A cysteine, set beside a histidine in the loop just past the end of a β-strand, marks this site on D-lactate dehydratase from the fungal group leotiomyceta. Against it sits an 83-residue minibinder.

Target: MYDLYSDQTSLSLIQSFAVAKKPVAAVCHGPAVLVNATTPSGTPLLAGAEVTAFSNVEEDQVQLSSIMPFMLEDELKRVGARYVRAEPWAEKVVVSSVHELGGVVVTGQNPASATGVGKAILKALGL

Starting binder: DKELERLFAEVREIIKKNPLSLEEFLKLMEVLKKIYQLTVGYGPMLIILPEKDGKRIRIIIFLEYKNEKGEFERYYIDIEKHN

In silico complex, binder last:
Amino acid sequence: MYDLYSDQTSLSLIQSFAVAKKPVAAVCHGPAVLVNATTPSGTPLLAGAEVTAFSNVEEDQVQLSSIMPFMLEDELKRVGARYVRAEPWAEKVVVSSVHELGGVVVTGQNPASATGVGKAILKALGL
Amino acid sequence: DKELERLFAEVREIIKKNPLSLEEFLKLMEVLKKIYQLTVGYGPMLIILPEKDGKRIRIIIFLEYKNEKGEFERYYIDIEKHN
């Protein structure tokens, strides 16, 4: 179902950005790609990071919970992330840091959050 | 559907302007937002990997909304910092 989730080239690129302290951002279901990312020490990249993503409530409302191989909110919690959310479909952008590496991670909960993530990226780059 | 096709055409028009101004980048994000709202039932994924390249910011955008082929879109854009 999700080719990006298991794509090793994309995963390697994400990990290299994190090591270089370059911002990494993901929106809606995009944080699922980050769940499998690790630091050079083998620690989950998002362990200890405050993040948001498509919530279990939103998954249920679009009837994806019976189709998906995982619940993204649960997976983020499993790898040690501090998952936060706003009300379903409300804009929520979280700017945090990769705990071990110190680089910026930006996450957006849902489609309404996409532009806010874009703005947060520009701010993280000093723009 | 026709609205989704129109929105992707808009994405292509914006990307043709590369390198983008900051305002054009945010406009692209607004169009991607609309695409996301229409495709949310497919579990769309957006990953953004920005980096500096001199005066320009280079951004790799991965957008996946699942189709039967399992394909995803990759956009490579530049944002030019003004002098």
């Amino acid at each position: 179902m999700y080719d990006l989730y298991s794509d090793q080239t994309s995963l390697s690129l994400i990990q290299s950005f994190a090591v270089a302290k370059k911002p990494v951002a993901a929106v809606c279901h995009g944080p699922a790609v980050l769940v499998n990312a690790t630091t050079p020490s083998g620690t989950p990249l998002l362990a200890g990071a405050e993040v948001t993503a498509f919530s279990n409530v939103e998954e249920d409302q679009v009837q994806l919970s019976s189709i998906m191989p995982f619940m993204l909110e649960d997976e983020l919690k499993r790898v040690g992330a501090r998952y936060v959310r706003a009300e379903p479909w409300a804009e929520k952008v979280v700017v945090s840091s990769v705990h071990e590496l110190g680089g910026v991670v930006v996450t957006g909960q849902n489609p309404a959050s996409a532009t806010g993530v874009g703005k947060a990226i520009l701010k993280a780059l000093g723009l | 559907d026709k609205e989704l096709e129109r929105l992707f055409a808009e994405v292509r028009e914006i990307i043709k302007k590369n390198p983008l101004s900051l305002e054009e980048f945010l406009k692209l994000m607004e169009v991607l937002k609309k695409i996301y709202q229409l495709t949310v039932g497919y579990g769309p994924m957006l990953i953004i990997l920005p980096e500096k390249d001199g005066k320009r910011i280079r951004i790799i955008i991965f957008l996946e909304y699942k189709n039967e082929k399992g394909e995803f879109e990759r956009y490579y854009i530049d944002i030019e910092k003004h002098n």

All structures and effects on binding are computed, and none has been tested experimentally.

Binder strand 1 pairs with the target strand at A25 and V27, just before that cysteine, C28. Binder helix 2 lies along the target helix spanning P111 to L122, while strands 2 and 3 reach the target's N-terminus. Edits always name binder residues, and each variant is built on and compared with the incumbent, the best design so far.

## Variant 1: F25→L, G41→V, M45→I

Together, F25→L, G41→V and M45→I render the binder far less sticky in the model. In helix 2, F25 lies against target G118 and L122, whereas leucine only grazes G118. Loop position 41 stays marginal, and isoleucine at 45 in strand 1 loses target Y2. A broad ring plausibly suits the hollow over a helical glycine, but no edit can be blamed alone.

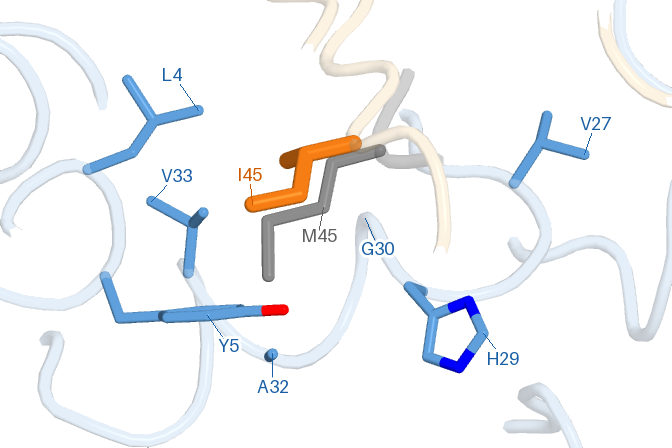
M45→I near target L4, H29 and G30, with the old side chain gray, the new one orange and target residues blue. Throughout, dashed lines are the polar contacts of just the one model drawn; the text goes by what most predictions agree on, which may be fewer bonds.

## Variant 2: F72→H

F72→H appears inconsequential for predicted binding. The strand 3 phenylalanine rests on target D3 and L4, while histidine just brushes D3, and binder E64 loses its hydrogen bond to the L4 backbone. These peripheral contacts seem to count for little.

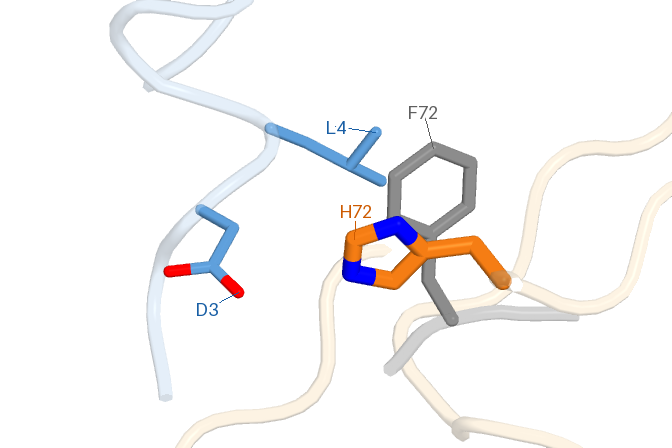
F72→H beside target D3 and L4.

## Variant 3: K66→E

With K66→E, recognition of the target is expected to continue essentially unaltered. The strand 2 lysine touches target M1 and forms a salt bridge with D3; glutamate keeps neither contact. Tolerance of a charge reversal suggests that the bridge is dispensable.

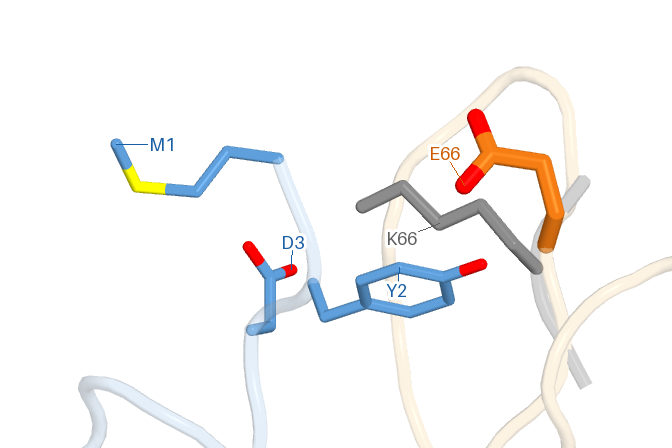
K66→E beside target M1, Y2 and D3.

## Variant 4: R74→K

The predicted affinity of the R74→K variant comes out ahead of the incumbent's. This strand 3 residue keeps its charge but moves its salt bridge from target D7 to D3, against which it also packs. Binder E64 no longer crowds the like-charged D3, so relief of repulsion may contribute. This variant replaces the starting design as incumbent.

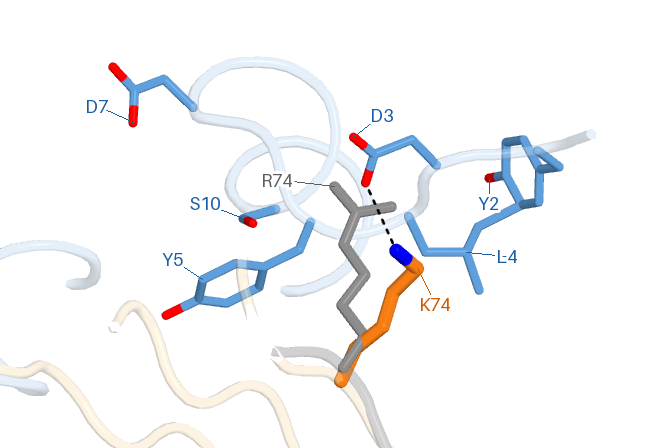
R74→K with target D3, L4, Y5 and D7.

## Variant 5: F62→I

Once F62→I is introduced, modelled binding becomes neither tighter nor weaker. The strand 2 ring spans target L4 and L13, while isoleucine reaches only L4. A smaller hydrophobic side chain apparently suffices, but the incumbent keeps F62.

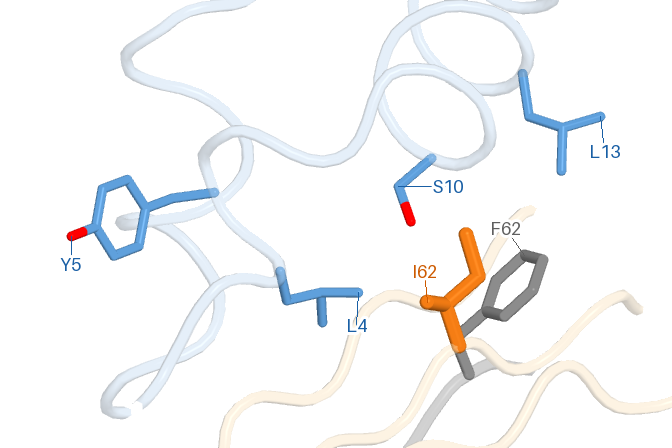
F62→I among target L4, Y5, S10 and L13.

## Variant 6: M29→T

Judged against the incumbent, M29→T confers diminished predicted binding. Methionine extends from helix 2 over target A114 and G118; threonine gives up both to touch and hydrogen-bond to T115. Those small target residues probably need a long nonpolar side chain to cover them, and a β-branched residue is also less comfortable in a helix.

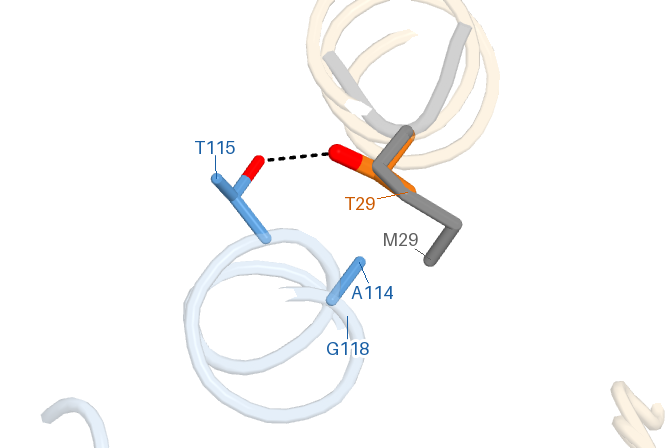
M29→T facing target A114, T115 and G118.

## Variant 7: V40→A

V40→A leaves the modelled binder less sticky toward the target. From the loop after helix 2, valine nestles among target F54, W89 and P111, and alanine holds none of them steadily. The likely cost is an aromatic pocket left unfilled.

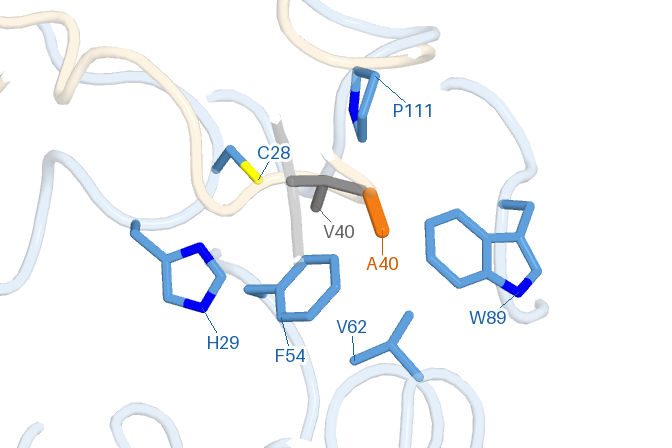
V40→A with target F54, W89 and P111.

## Variant 8: F72→Y

F72→Y appears detrimental to computed binding. In this incumbent F72 has no lasting hold on the target, whereas tyrosine packs against target D3 and hydrogen-bonds to it. Binder K66 also gains a salt bridge to D3, while binder I47 loses target I14. The local gains do not explain the decline.

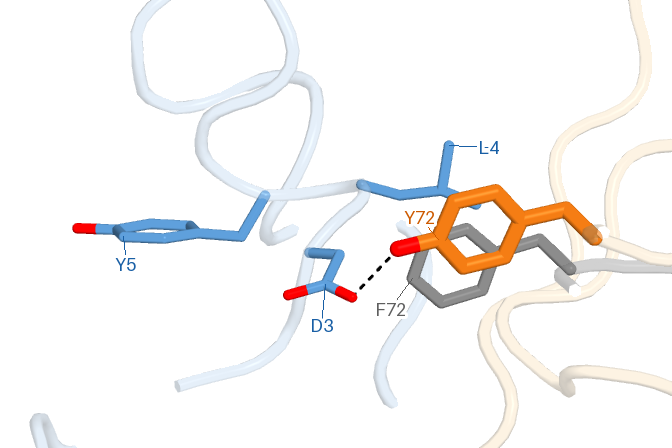
F72→Y beside target D3, L4 and Y5.

## Variant 9: I48→V, E51→R, F62→Y

Should I48→V, E51→R and F62→Y be made together, recognition is predicted to deteriorate sharply. In strand 1, valine still touches target I121 but loses the backbone hydrogen bond to A25. Arginine forfeits glutamate's packing on target F17 and its salt bridge with K22, and tyrosine at 62 keeps target L4 but loses L13. Loosened strand pairing and a positive charge near K22 are plausible causes, though neither is isolated.

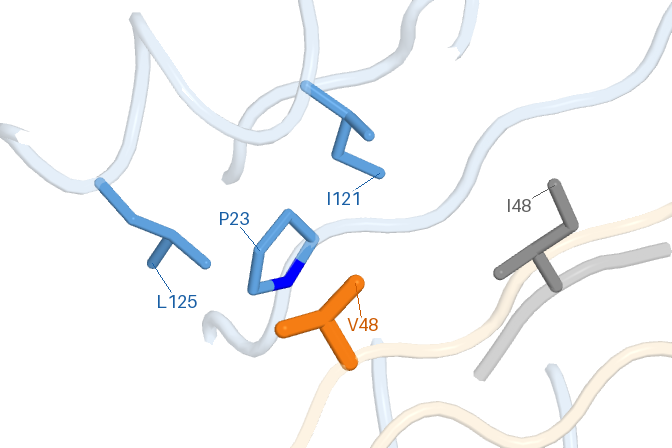
I48→V near target P23, I121 and L125, with the old binder laid onto the new pose.

## Variant 10: Y36→M

Set against the incumbent, the Y36→M variant comes out ahead in predicted affinity. Both side chains reach from helix 2 to target V27, C28 and P111. The difference lies nearby, where binder P44 now packs on C28 and makes a backbone hydrogen bond with target H29. Flexible methionine may let that loop settle closer than the bulky ring allows. The new incumbent carries M36 and K74.

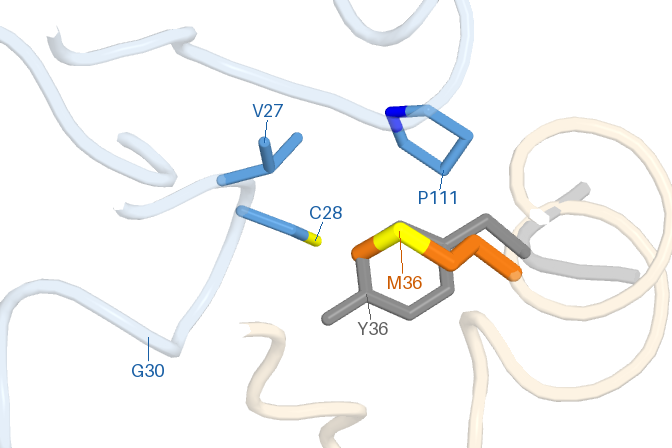
Y36→M against target V27, C28, G30 and P111.

## Variant 11: K33→E, P50→A, K74→R

Once K33→E, P50→A and K74→R are introduced, the design becomes a tighter binder in the model. In helix 2, K33 only skims the start of the target helix. Glutamate packs on target P111, A112 and A114 and hydrogen-bonds to both backbone and side chain of T115, as suits a carboxylate near the free amides of a helix N-terminus.

In strand 1, alanine supplies the amide hydrogen that proline lacks. It forms a backbone hydrogen bond with target P23, keeping I121 and losing L125. Position 74, back to arginine, touches the target only lightly before and after. The first two edits offer the clearer chemistry, but credit cannot be divided, and all three pass into the incumbent.

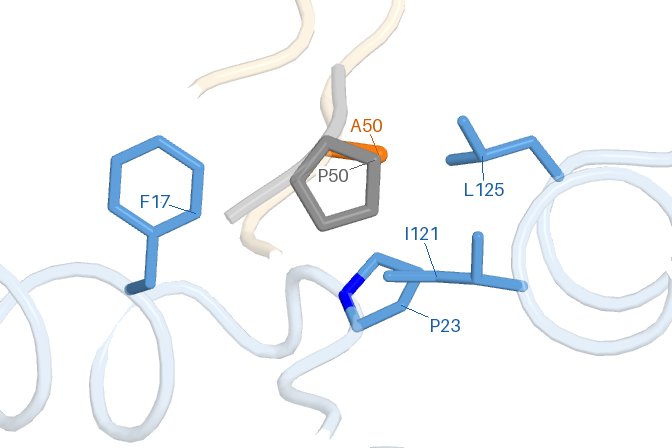
P50→A with target F17, P23, I121 and L125.

## Variant 12: Y76→H

Y76→H confers no appreciable change in predicted binding. The strand 3 tyrosine leans on target Y5, a contact histidine does not sustain, and binder I60 loses target L13. Neither contact seems essential.

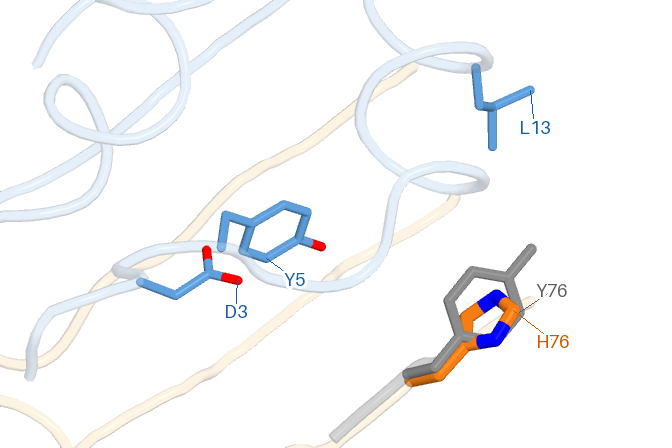
Y76→H near target D3, Y5 and L13.

## Variant 13: G43→L

G43→L makes the modelled binder no more or less sticky. The loop glycine scarcely meets target H29, while leucine packs on H29, L64 and M68. Binder P44 comes off target C28, however, which may offset the added surface. The incumbent keeps glycine.

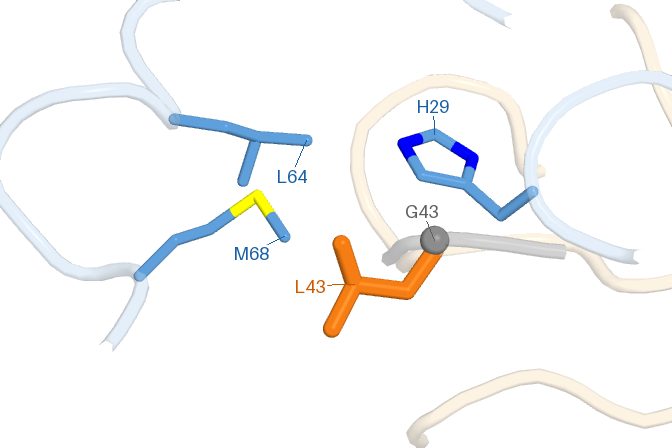
G43→L with target H29, L64 and M68.

## Variant 14: E30→Y, L46→K, L49→I

The combination of E30→Y, L46→K and L49→I appears highly detrimental to predicted binding. Position 30 in helix 2 grazes target T115 either way. In strand 1, L46 packs on target V27 and pairs with its backbone; lysine loses both interactions and lies against L4 and G30. Isoleucine at 49 keeps target L13, F17 and V24 but loses I14, and binder V40 parts from target F54 and W89. A charge in this hydrophobic strand is the leading suspect, although it is not tried alone.

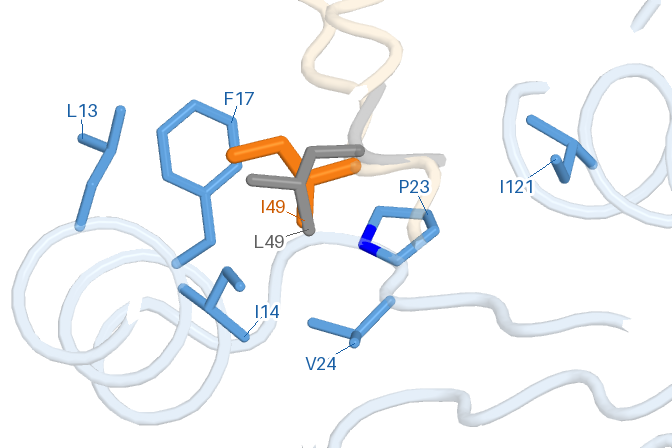
L49→I among target L13, I14, F17 and V24.

## Variant 15: L26→F

With L26→F, recognition is expected to stay much as it is. Leucine in helix 2 rests on target K119, and phenylalanine adds L122. Elsewhere binder F62 gains target L4 while binder I60 loses target L13. The ring seems to fit without adding much, and L26 stays.

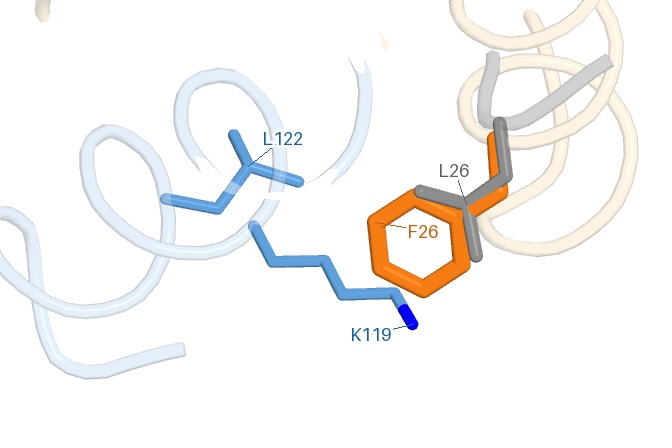
L26→F against target K119 and L122.

## Variant 16: A50→T

The computed affinity of the A50→T variant comes out even with the incumbent's. Threonine preserves both the backbone hydrogen bond to target P23 and the packing on I121. This suggests that the backbone matters more at this strand 1 position than the choice between small side chains. A50 is retained.

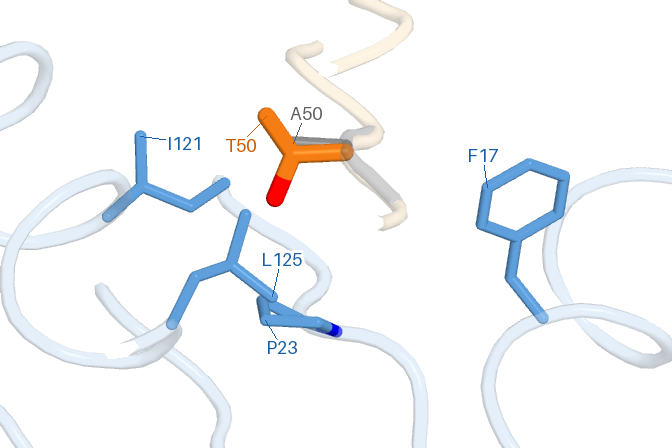
A50→T with target F17, P23, I121 and L125.

## Variant 17: G43→H

After G43→H, the design is predicted to bind neither more tightly nor more weakly. Histidine turns a glancing contact with target H29 into packing and hydrogen-bonds to target E59. As with leucine, extra contacts from this loop position bring no evident return, and the edit is not kept.

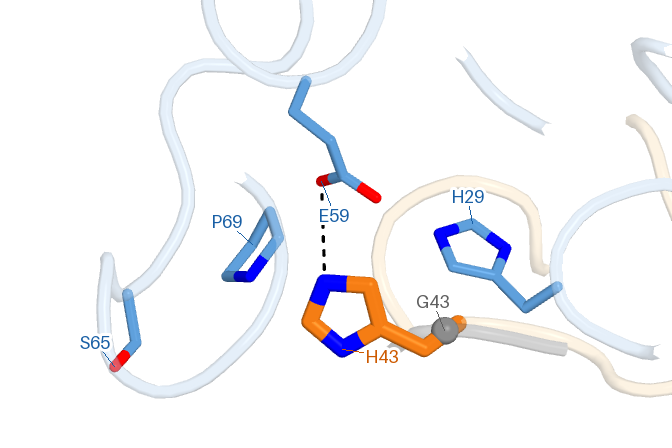
G43→H near target H29, E59, S65 and P69.

## Variant 18: G41→P, Y75→F, Y76→L

Judged against the incumbent, G41→P, Y75→F and Y76→L confer about the same predicted binding. Loop position 41 still only brushes target L64. In strand 3, neither ring at 75 engages the target, and leucine at 76 gives up target Y5, as histidine does. All three positions look peripheral, and the incumbent stands.

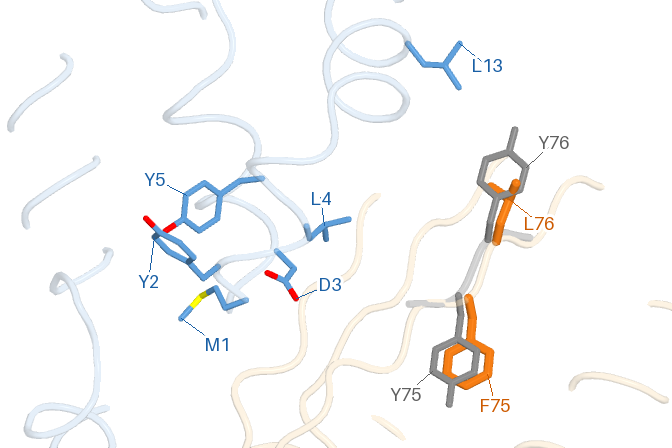
Y76→L and Y75→F near target M1 to Y5 and L13.

## The resulting design

The best design is variant 11, whose predicted binding is far better than the start's. It carries K33→E, Y36→M and P50→A, with position 74 back at its original arginine.

Final binder: DKELERLFAEVREIIKKNPLSLEEFLKLMEVLEKIMQLTVGYGPMLIILAEKDGKRIRIIIFLEYKNEKGEFERYYIDIEKHN

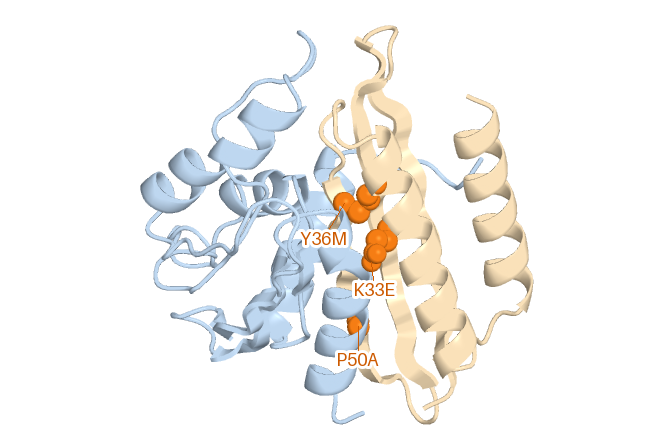
The whole final complex, with the target pale blue, the binder pale orange and side chains that differ from the start as orange spheres.

## What this target wants

The predictions favor a largely hydrophobic binder strand paired along the target's own, with backbone hydrogen bonds from binder positions 44, 46, 48 and 50 to target H29, V27, A25 and P23. Position 50 is well served by a residue with a free amide, such as alanine or threonine. Binder L46 to L49 supply nonpolar packing, and E51 meets target K22.

Along helix 2 and its following loop, the models favor a long nonpolar side chain at 29, methionine over tyrosine at 36 beside target C28, and valine over alanine at 40 against target F54 and W89. An aromatic at 25 and a glutamate at 33 also belong to the preferred arrangement, though their support, like that for the strand, comes from combined edits.

The predictions argue against shortening 29 or 40, placing tyrosine at 72, and combinations that disturb strand pairing or bring positive charge to 46 or 51. Binder positions 26, 43, 62, 66 and 76 tolerate the single edits tried, and added contacts at 26 or 43 do not by themselves improve modelled binding.